# Fitting a nanobody to a bacterial potassium channel

A lysine on one of the target's helices is the landmark of this site: in the starting model, it pairs with aspartates from both the framework and CDR3 of the nanobody. The target is a voltage-gated potassium channel from Bacillaceae, and the sequence shown may be just one domain of it. None of these binders was made or assayed, so every structure and binding effect is a computed prediction.

Target sequence: MNYTNQDHIIIIGWNKKSESAINELLKSNQKVEVVLIDTLERSPVDVSNERVHYIQGSPTEKETLYKANINKAKSVIVFSDDTIPDSSLRDAKTLNVAIVV

Starting nanobody: EVQLVESGGGTVQPGGSLRLSCEVSGTLSRITLLGWDRQAPGKQRELVATILLGDVLIYADSVKGRFAISRDKDKNTVYLEMNNLKPEDTAVYYCDVYDYNPRTDRPTDSWGQGTQVTVSS

Predicted complex (target, then binder):
Amino acid sequence: MNYTNQDHIIIIGWNKKSESAINELLKSNQKVEVVLIDTLERSPVDVSNERVHYIQGSPTEKETLYKANINKAKSVIVFSDDTIPDSSLRDAKTLNVAIVV
Amino acid sequence: EVQLVESGGGTVQPGGSLRLSCEVSGTLSRITLLGWDRQAPGKQRELVATILLGDVLIYADSVKGRFAISRDKDKNTVYLEMNNLKPEDTAVYYCDVYDYNPRTDRPTDSWGQGTQVTVSS
């Protein structure tokens, strides 16, 4: 199912850090919409919330990104367990970038 | 009209390295994707590495830790540094750009002619 709105934030990867980031984004901005991309067969987020959407797919498949309407997105944030060095520095910087846009 | 010109391909032994370059010219509005695909004979074209929204790097699992994508905004050039090359990396590598014009609400997907990378034992 394709996401068709704009100015949304695309979150790539579901984990405890992206869960926290989504919650903070929704709290800090009452108009923001979030599109989560992960390969999980069932949405890990409550899609009954109109501001949270789930696209099942791999971010290395361009069709997944097109279903998330990346052209009209405000920003993309990647959360990966393999690429997190010092989490205190990296996570704060990543979250600040997402909030600004 | 957008044009992409790839260079830097060649033949190397397993474990070798290559650096691909892509010069992007023409009129661009808002680049959504700028990066590299590849296609081996008889296989489907696949994403190798791309830069999303000018900032976020995405790599295929098969190349993580071996390939590095980067961009020189001053020269409008994107690079792919390929290390520890394997026979499975043999393919034509295409640079592509997915550009979005918010004034006309029109996307444009453009790619170059490709550059051959051959890893032979």

Residues are numbered sequentially along each chain, not by an antibody scheme. Each step makes one replacement in the working design, the best nanobody so far, and is compared with it.

## The N71 loop and the neighbouring strand

Step 1. The binder's Y100, in CDR3, lies against the target's loop residues N71 and K72. What does Y100R do?

Prediction: A large loss in predicted affinity, so Y100 stays. The variant cannot be placed on the target with confidence. Arginine removes a flat ring and brings a positive charge near the target's K72, and either change could be responsible.

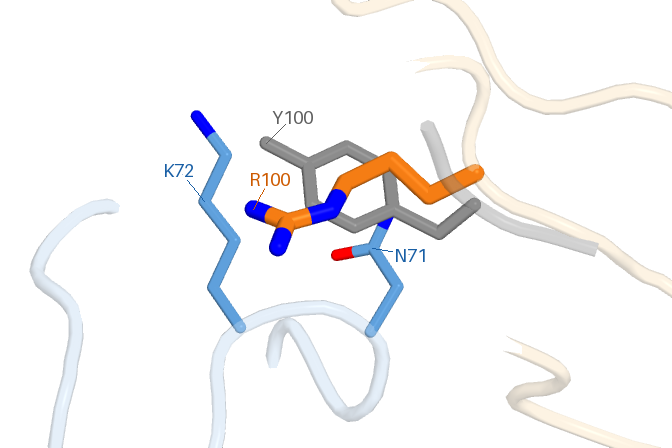
Y100R beside target N71 and K72, with the old side chain gray, the new one orange and the target's residues blue. Here and below, any dashes link polar atoms that lie close in one sampled model; some don't hold up in repeat predictions, and the text doesn't count them.

Step 2. In CDR1, the binder's T32 touches target I70 and N71 and hydrogen-bonds to N71. How does T32V compare?

Prediction: Predicted binding is stronger, and V32 enters the working design. The hydrogen bond is gone, but valine still packs against I70, and the binder's L33 now meets target K62. Valine is shaped like threonine, with a methyl in place of the hydroxyl. Next to an isoleucine, that nonpolar surface is probably worth more than the bond.

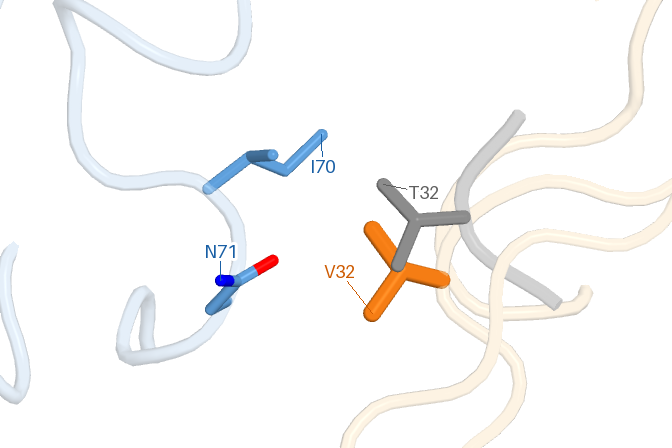
T32V with target I70 and N71.

Step 3. The binder's V56, in CDR2, rests on V76 and V78 of a target strand. What follows from V56T?

Prediction: Predicted affinity increases, and T56 is carried forward. Threonine keeps the packing and adds a hydrogen bond to the backbone of target V76. This reverses the chemistry of the previous step, yet it also helps, probably because the hydroxyl finds a partner without sacrificing nonpolar contact.

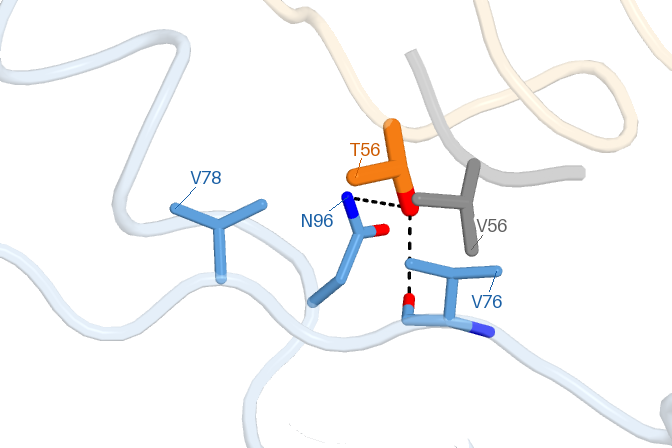
V56T with target V76, V78 and N96.

Step 4. The binder's V32 sits against target I70. What is the effect of V32F?

Prediction: Predicted binding is much weaker, and the working design keeps valine. No reliable binding pose emerges. Phenylalanine is also nonpolar, so the likely problem is size: its ring may not fit beside I70.

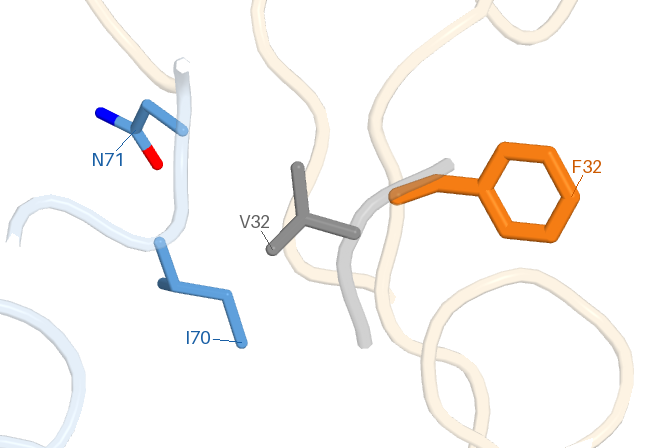
V32F laid onto the earlier design's pose, with target I70 and N71.

Step 5. The binder's Y100 still covers target N71 and K72. How does Y100F fare?

Prediction: Predicted affinity is essentially unchanged, and tyrosine is retained. Phenylalanine touches the same residues, so the hydroxyl seems dispensable. Together with the arginine result, this suggests that the aromatic ring is what suits the spot, perhaps by lying along the hydrocarbon part of K72.

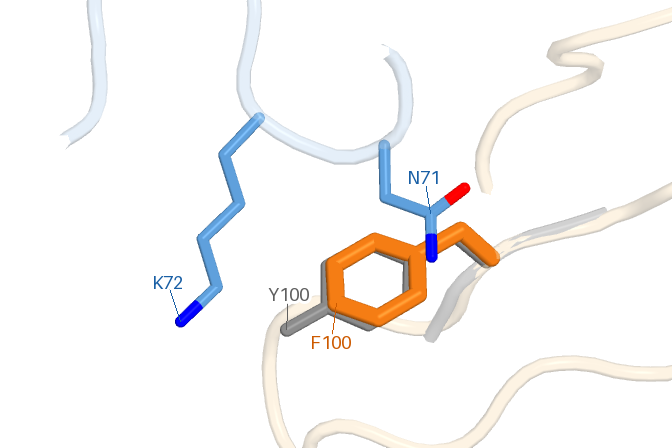
Y100F with target N71 and K72.

## The helix and the rim of the site

Step 6. The binder's L33, in CDR1, leans on the target's helical K62. What does L33M change?

Prediction: There is no clear predicted gain or loss, so L33 remains. The longer, more flexible methionine reaches target L65 and Y66 as well as K62. A wider reach need not mean tighter binding, and the cost of ordering a flexible side chain may offset it.

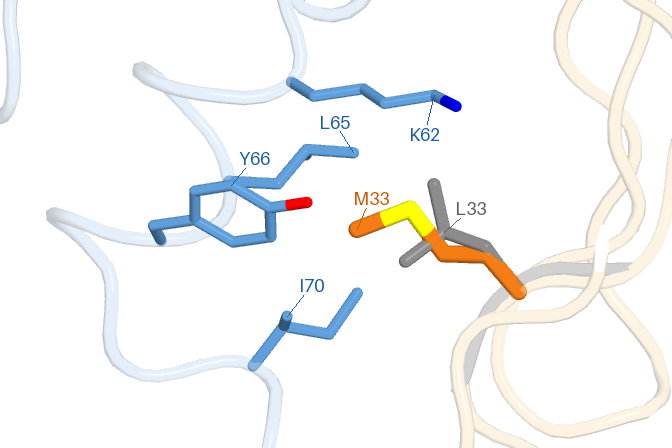
L33M, with the old binder laid onto the new pose, beside target K62, L65, Y66 and I70.

Step 7. In CDR3, the binder's P107 only grazes target N71. What happens with P107R?

Prediction: Predicted affinity decreases, and proline stays. Arginine makes no more contact with N71 than proline does, while the binder's framework residue L47 loses its packing against target K62. Proline restricts the backbone, so it may help shape CDR3, though the local contacts do not explain the result.

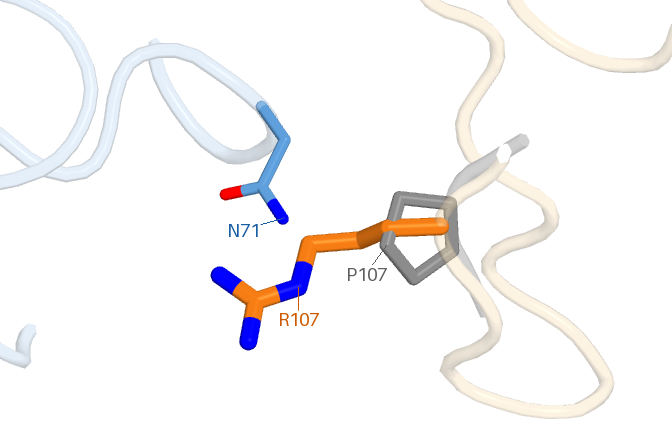
P107R near target N71.

Step 8. The binder's R30, in CDR1, hydrogen-bonds to the backbone of the target's loop residue A73. How does R30Y turn out?

Prediction: The predicted loss is large, and R30 is kept. The modelling gives no dependable pose for the variant. Arginine carries hydrogen-bond donors on a long, flexible chain, well suited to reaching a backbone carbonyl. A rigid tyrosine probably cannot reproduce that geometry.

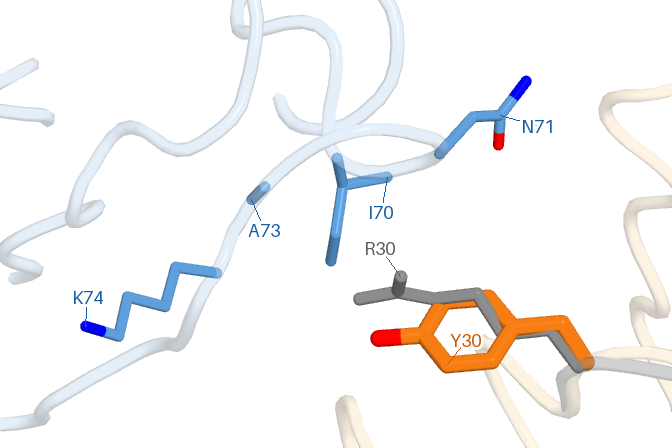
R30Y laid onto the earlier design's pose, with target I70, N71, A73 and K74.

Step 9. The binder's Y59, in CDR2, brushes the target's loop residue T60. What comes of Y59N?

Prediction: Predicted binding stays about level, and the working design keeps Y59. Asparagine has the same marginal contact with T60. Since a large ring can give way to a small amide, this side chain appears to contribute little to the interface.

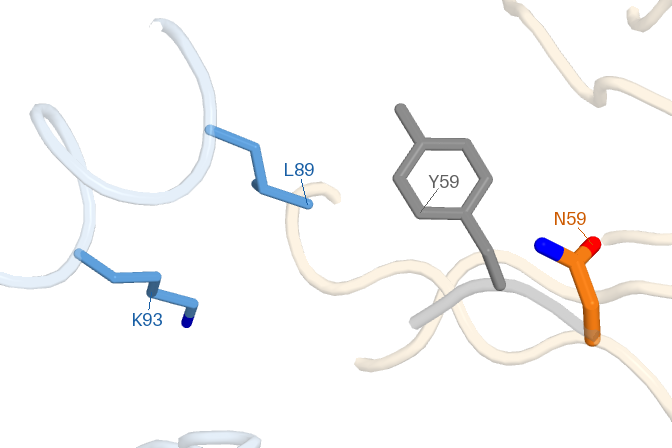
Y59N with target L89 and K93.

Step 10. The binder's D55, also in CDR2, has no consistent contact with the target. What does the charge reversal D55R do?

Prediction: Predicted affinity hardly moves, so D55 remains. The pose shifts, and arginine just skims V100 and V101 at the end of the target sequence. Neither charge finds a firm partner, which may explain the indifference.

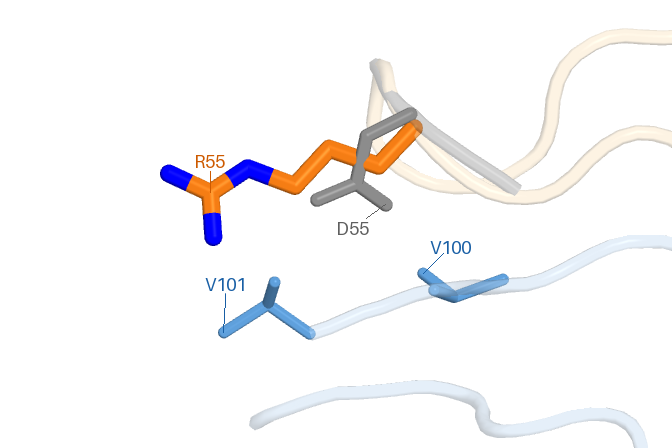
D55R, with the old binder laid onto the new pose, near target V100 and V101.

## Where helix meets loop, and the CDR2 edge

Step 11. The binder's Y98, in CDR3, packs against target Y66 and N71 and hydrogen-bonds to N71. What is the result of Y98R?

Prediction: This is a predicted gain, and R98 joins the working design. Arginine keeps the packing against Y66 and hydrogen-bonds to both Y66 and N71. Nearby, the binder's V32 now touches target N71, and its L33 reaches target Y66. The flat guanidinium tip of arginine can donate hydrogen bonds in several directions, which probably lets it bridge helix and loop.

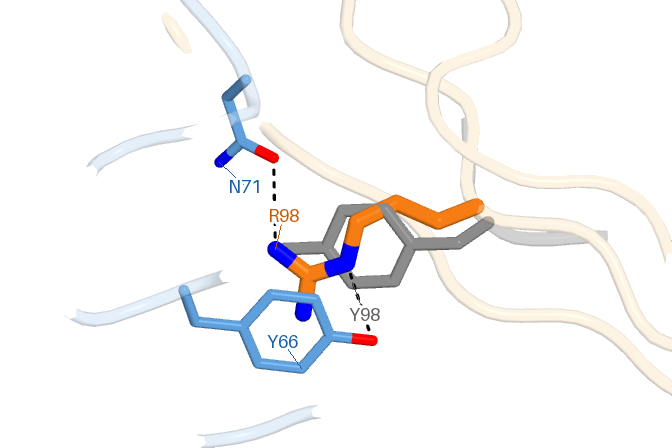
Y98R with target Y66 and N71.

Step 12. The binder's V32 now contacts both I70 and N71 of the target. How does V32A compare?

Prediction: Predicted affinity decreases sharply, so valine stays. The variant has no convincing pose. Alanine probably leaves a gap where phenylalanine would crowd the site. Threonine and valine, the residues that give a settled pose here, share a compact shape that branches close to the backbone.

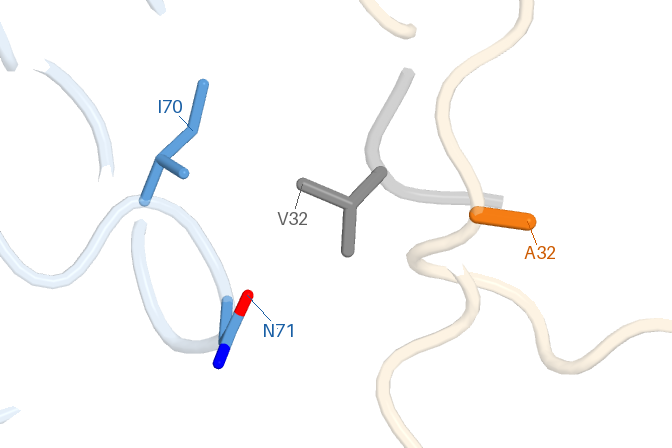
V32A laid onto the earlier design's pose, with target I70 and N71.

Step 13. In CDR2, the binder's L57 makes only glancing contact with target V78. What follows from L57V?

Prediction: Predicted binding is much the same, and L57 is retained. Valine also hardly touches V78. The binder's L52 picks up contact with target V76, without a clear benefit. Position 57 seems too peripheral for this modest trimming to matter.

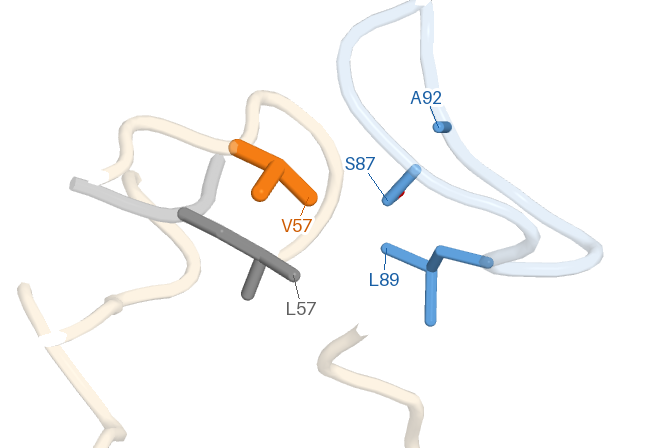
L57V with target S87, L89 and A92.

Step 14. The binder's R98 lies on target Y66 and hydrogen-bonds to Y66 and N71. What does R98V do?

Prediction: Predicted binding is weaker, and arginine is kept. Valine only brushes target K62 and Y66, and the hydrogen bonds disappear. The binder's L33 loses contact with Y66, and its L47 with K62. A new salt bridge from binder D109 to target K62 does not make up the difference. Valine is probably too short and too nonpolar to link helix and loop.

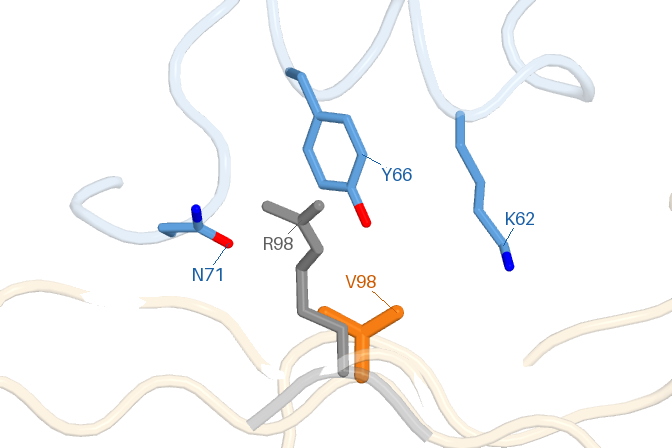
R98V with target K62, Y66 and N71.

Step 15. With the binder's R98 still bonded to target Y66 and N71, what is the effect of R98K?

Prediction: The outcome is a predicted loss, so R98 remains. Lysine packs against Y66 but forms neither hydrogen bond. Positive charge alone therefore seems insufficient, and arginine's advantage probably lies in the reach and arrangement of its donors.

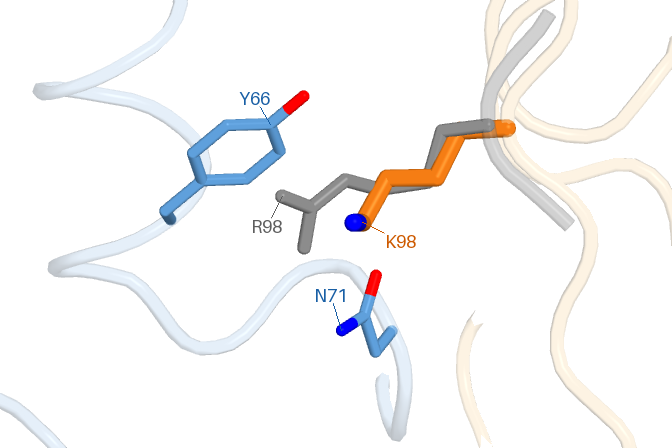
R98K with target Y66 and N71.

Step 16. The binder's L33 rests against target K62 and Y66. How does L33T fare?

Prediction: Predicted affinity decreases, and leucine stays. Threonine has no lasting contact with the target. Since leucine and methionine perform alike, the position appears to need a nonpolar side chain long enough to reach the helix.

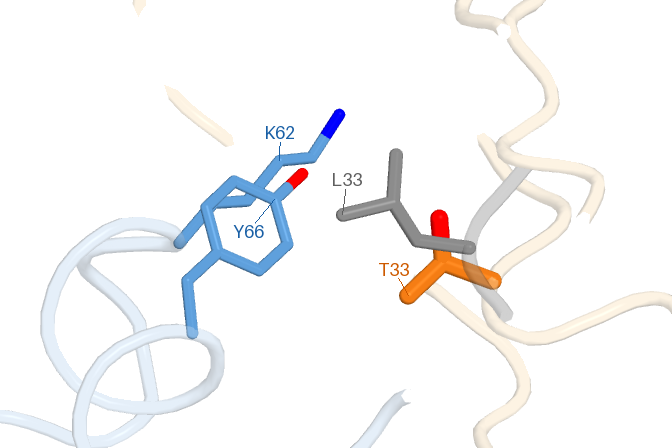
L33T with target K62 and Y66.

## What the site wants

The best design overall carries T32V, V56T and Y98R. Its predicted binding is much stronger than that of the starting nanobody, and its interface is modelled with confidence.

Final nanobody: EVQLVESGGGTVQPGGSLRLSCEVSGTLSRIVLLGWDRQAPGKQRELVATILLGDTLIYADSVKGRFAISRDKDKNTVYLEMNNLKPEDTAVYYCDVRDYNPRTDRPTDSWGQGTQVTVSS

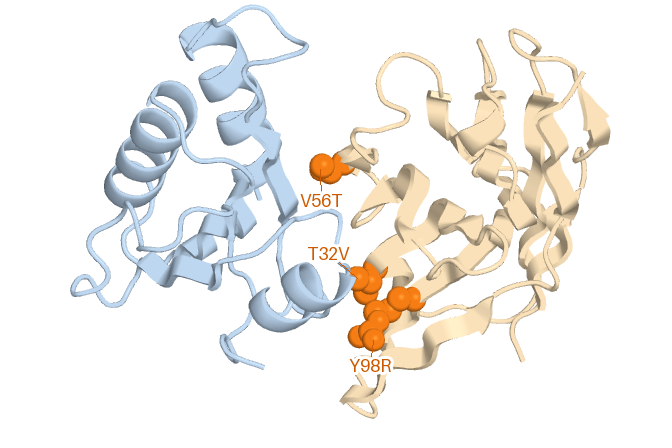
The final complex, with the target pale blue, the binder pale orange and the side chains that differ from the start shown as orange spheres.

Along the target's loop, the predictions favor a compact, branched, nonpolar residue at binder position 32, against I70 and N71. They also favor arginine at binder position 30, which in the final model bonds to the backbone of N71 and A73, and an aromatic ring at binder position 100, over N71 and K72.

At the helix, they favor arginine at binder position 98 to link target Y66 with N71, and leucine or methionine at binder position 33. On the strand, threonine at binder position 56 combines packing with a hydrogen bond to the backbone of target V76.

Other contacts are present in both the starting and final models, although no replacement probes them. Binder D37 and D96 form salt bridges with target K62, as binder D105 does with target K72. Binder L47 packs against target T60 and K62, while binder L52 and L53 cover the target's surface around L65, I70 and V76.

Within the binder, the predictions argue against a much larger or smaller side chain at 32, tyrosine at 30, arginine at 100 or 107, threonine at 33, and valine or lysine at 98. The replacements tried at the peripheral positions 55, 57 and 59 make little predicted difference.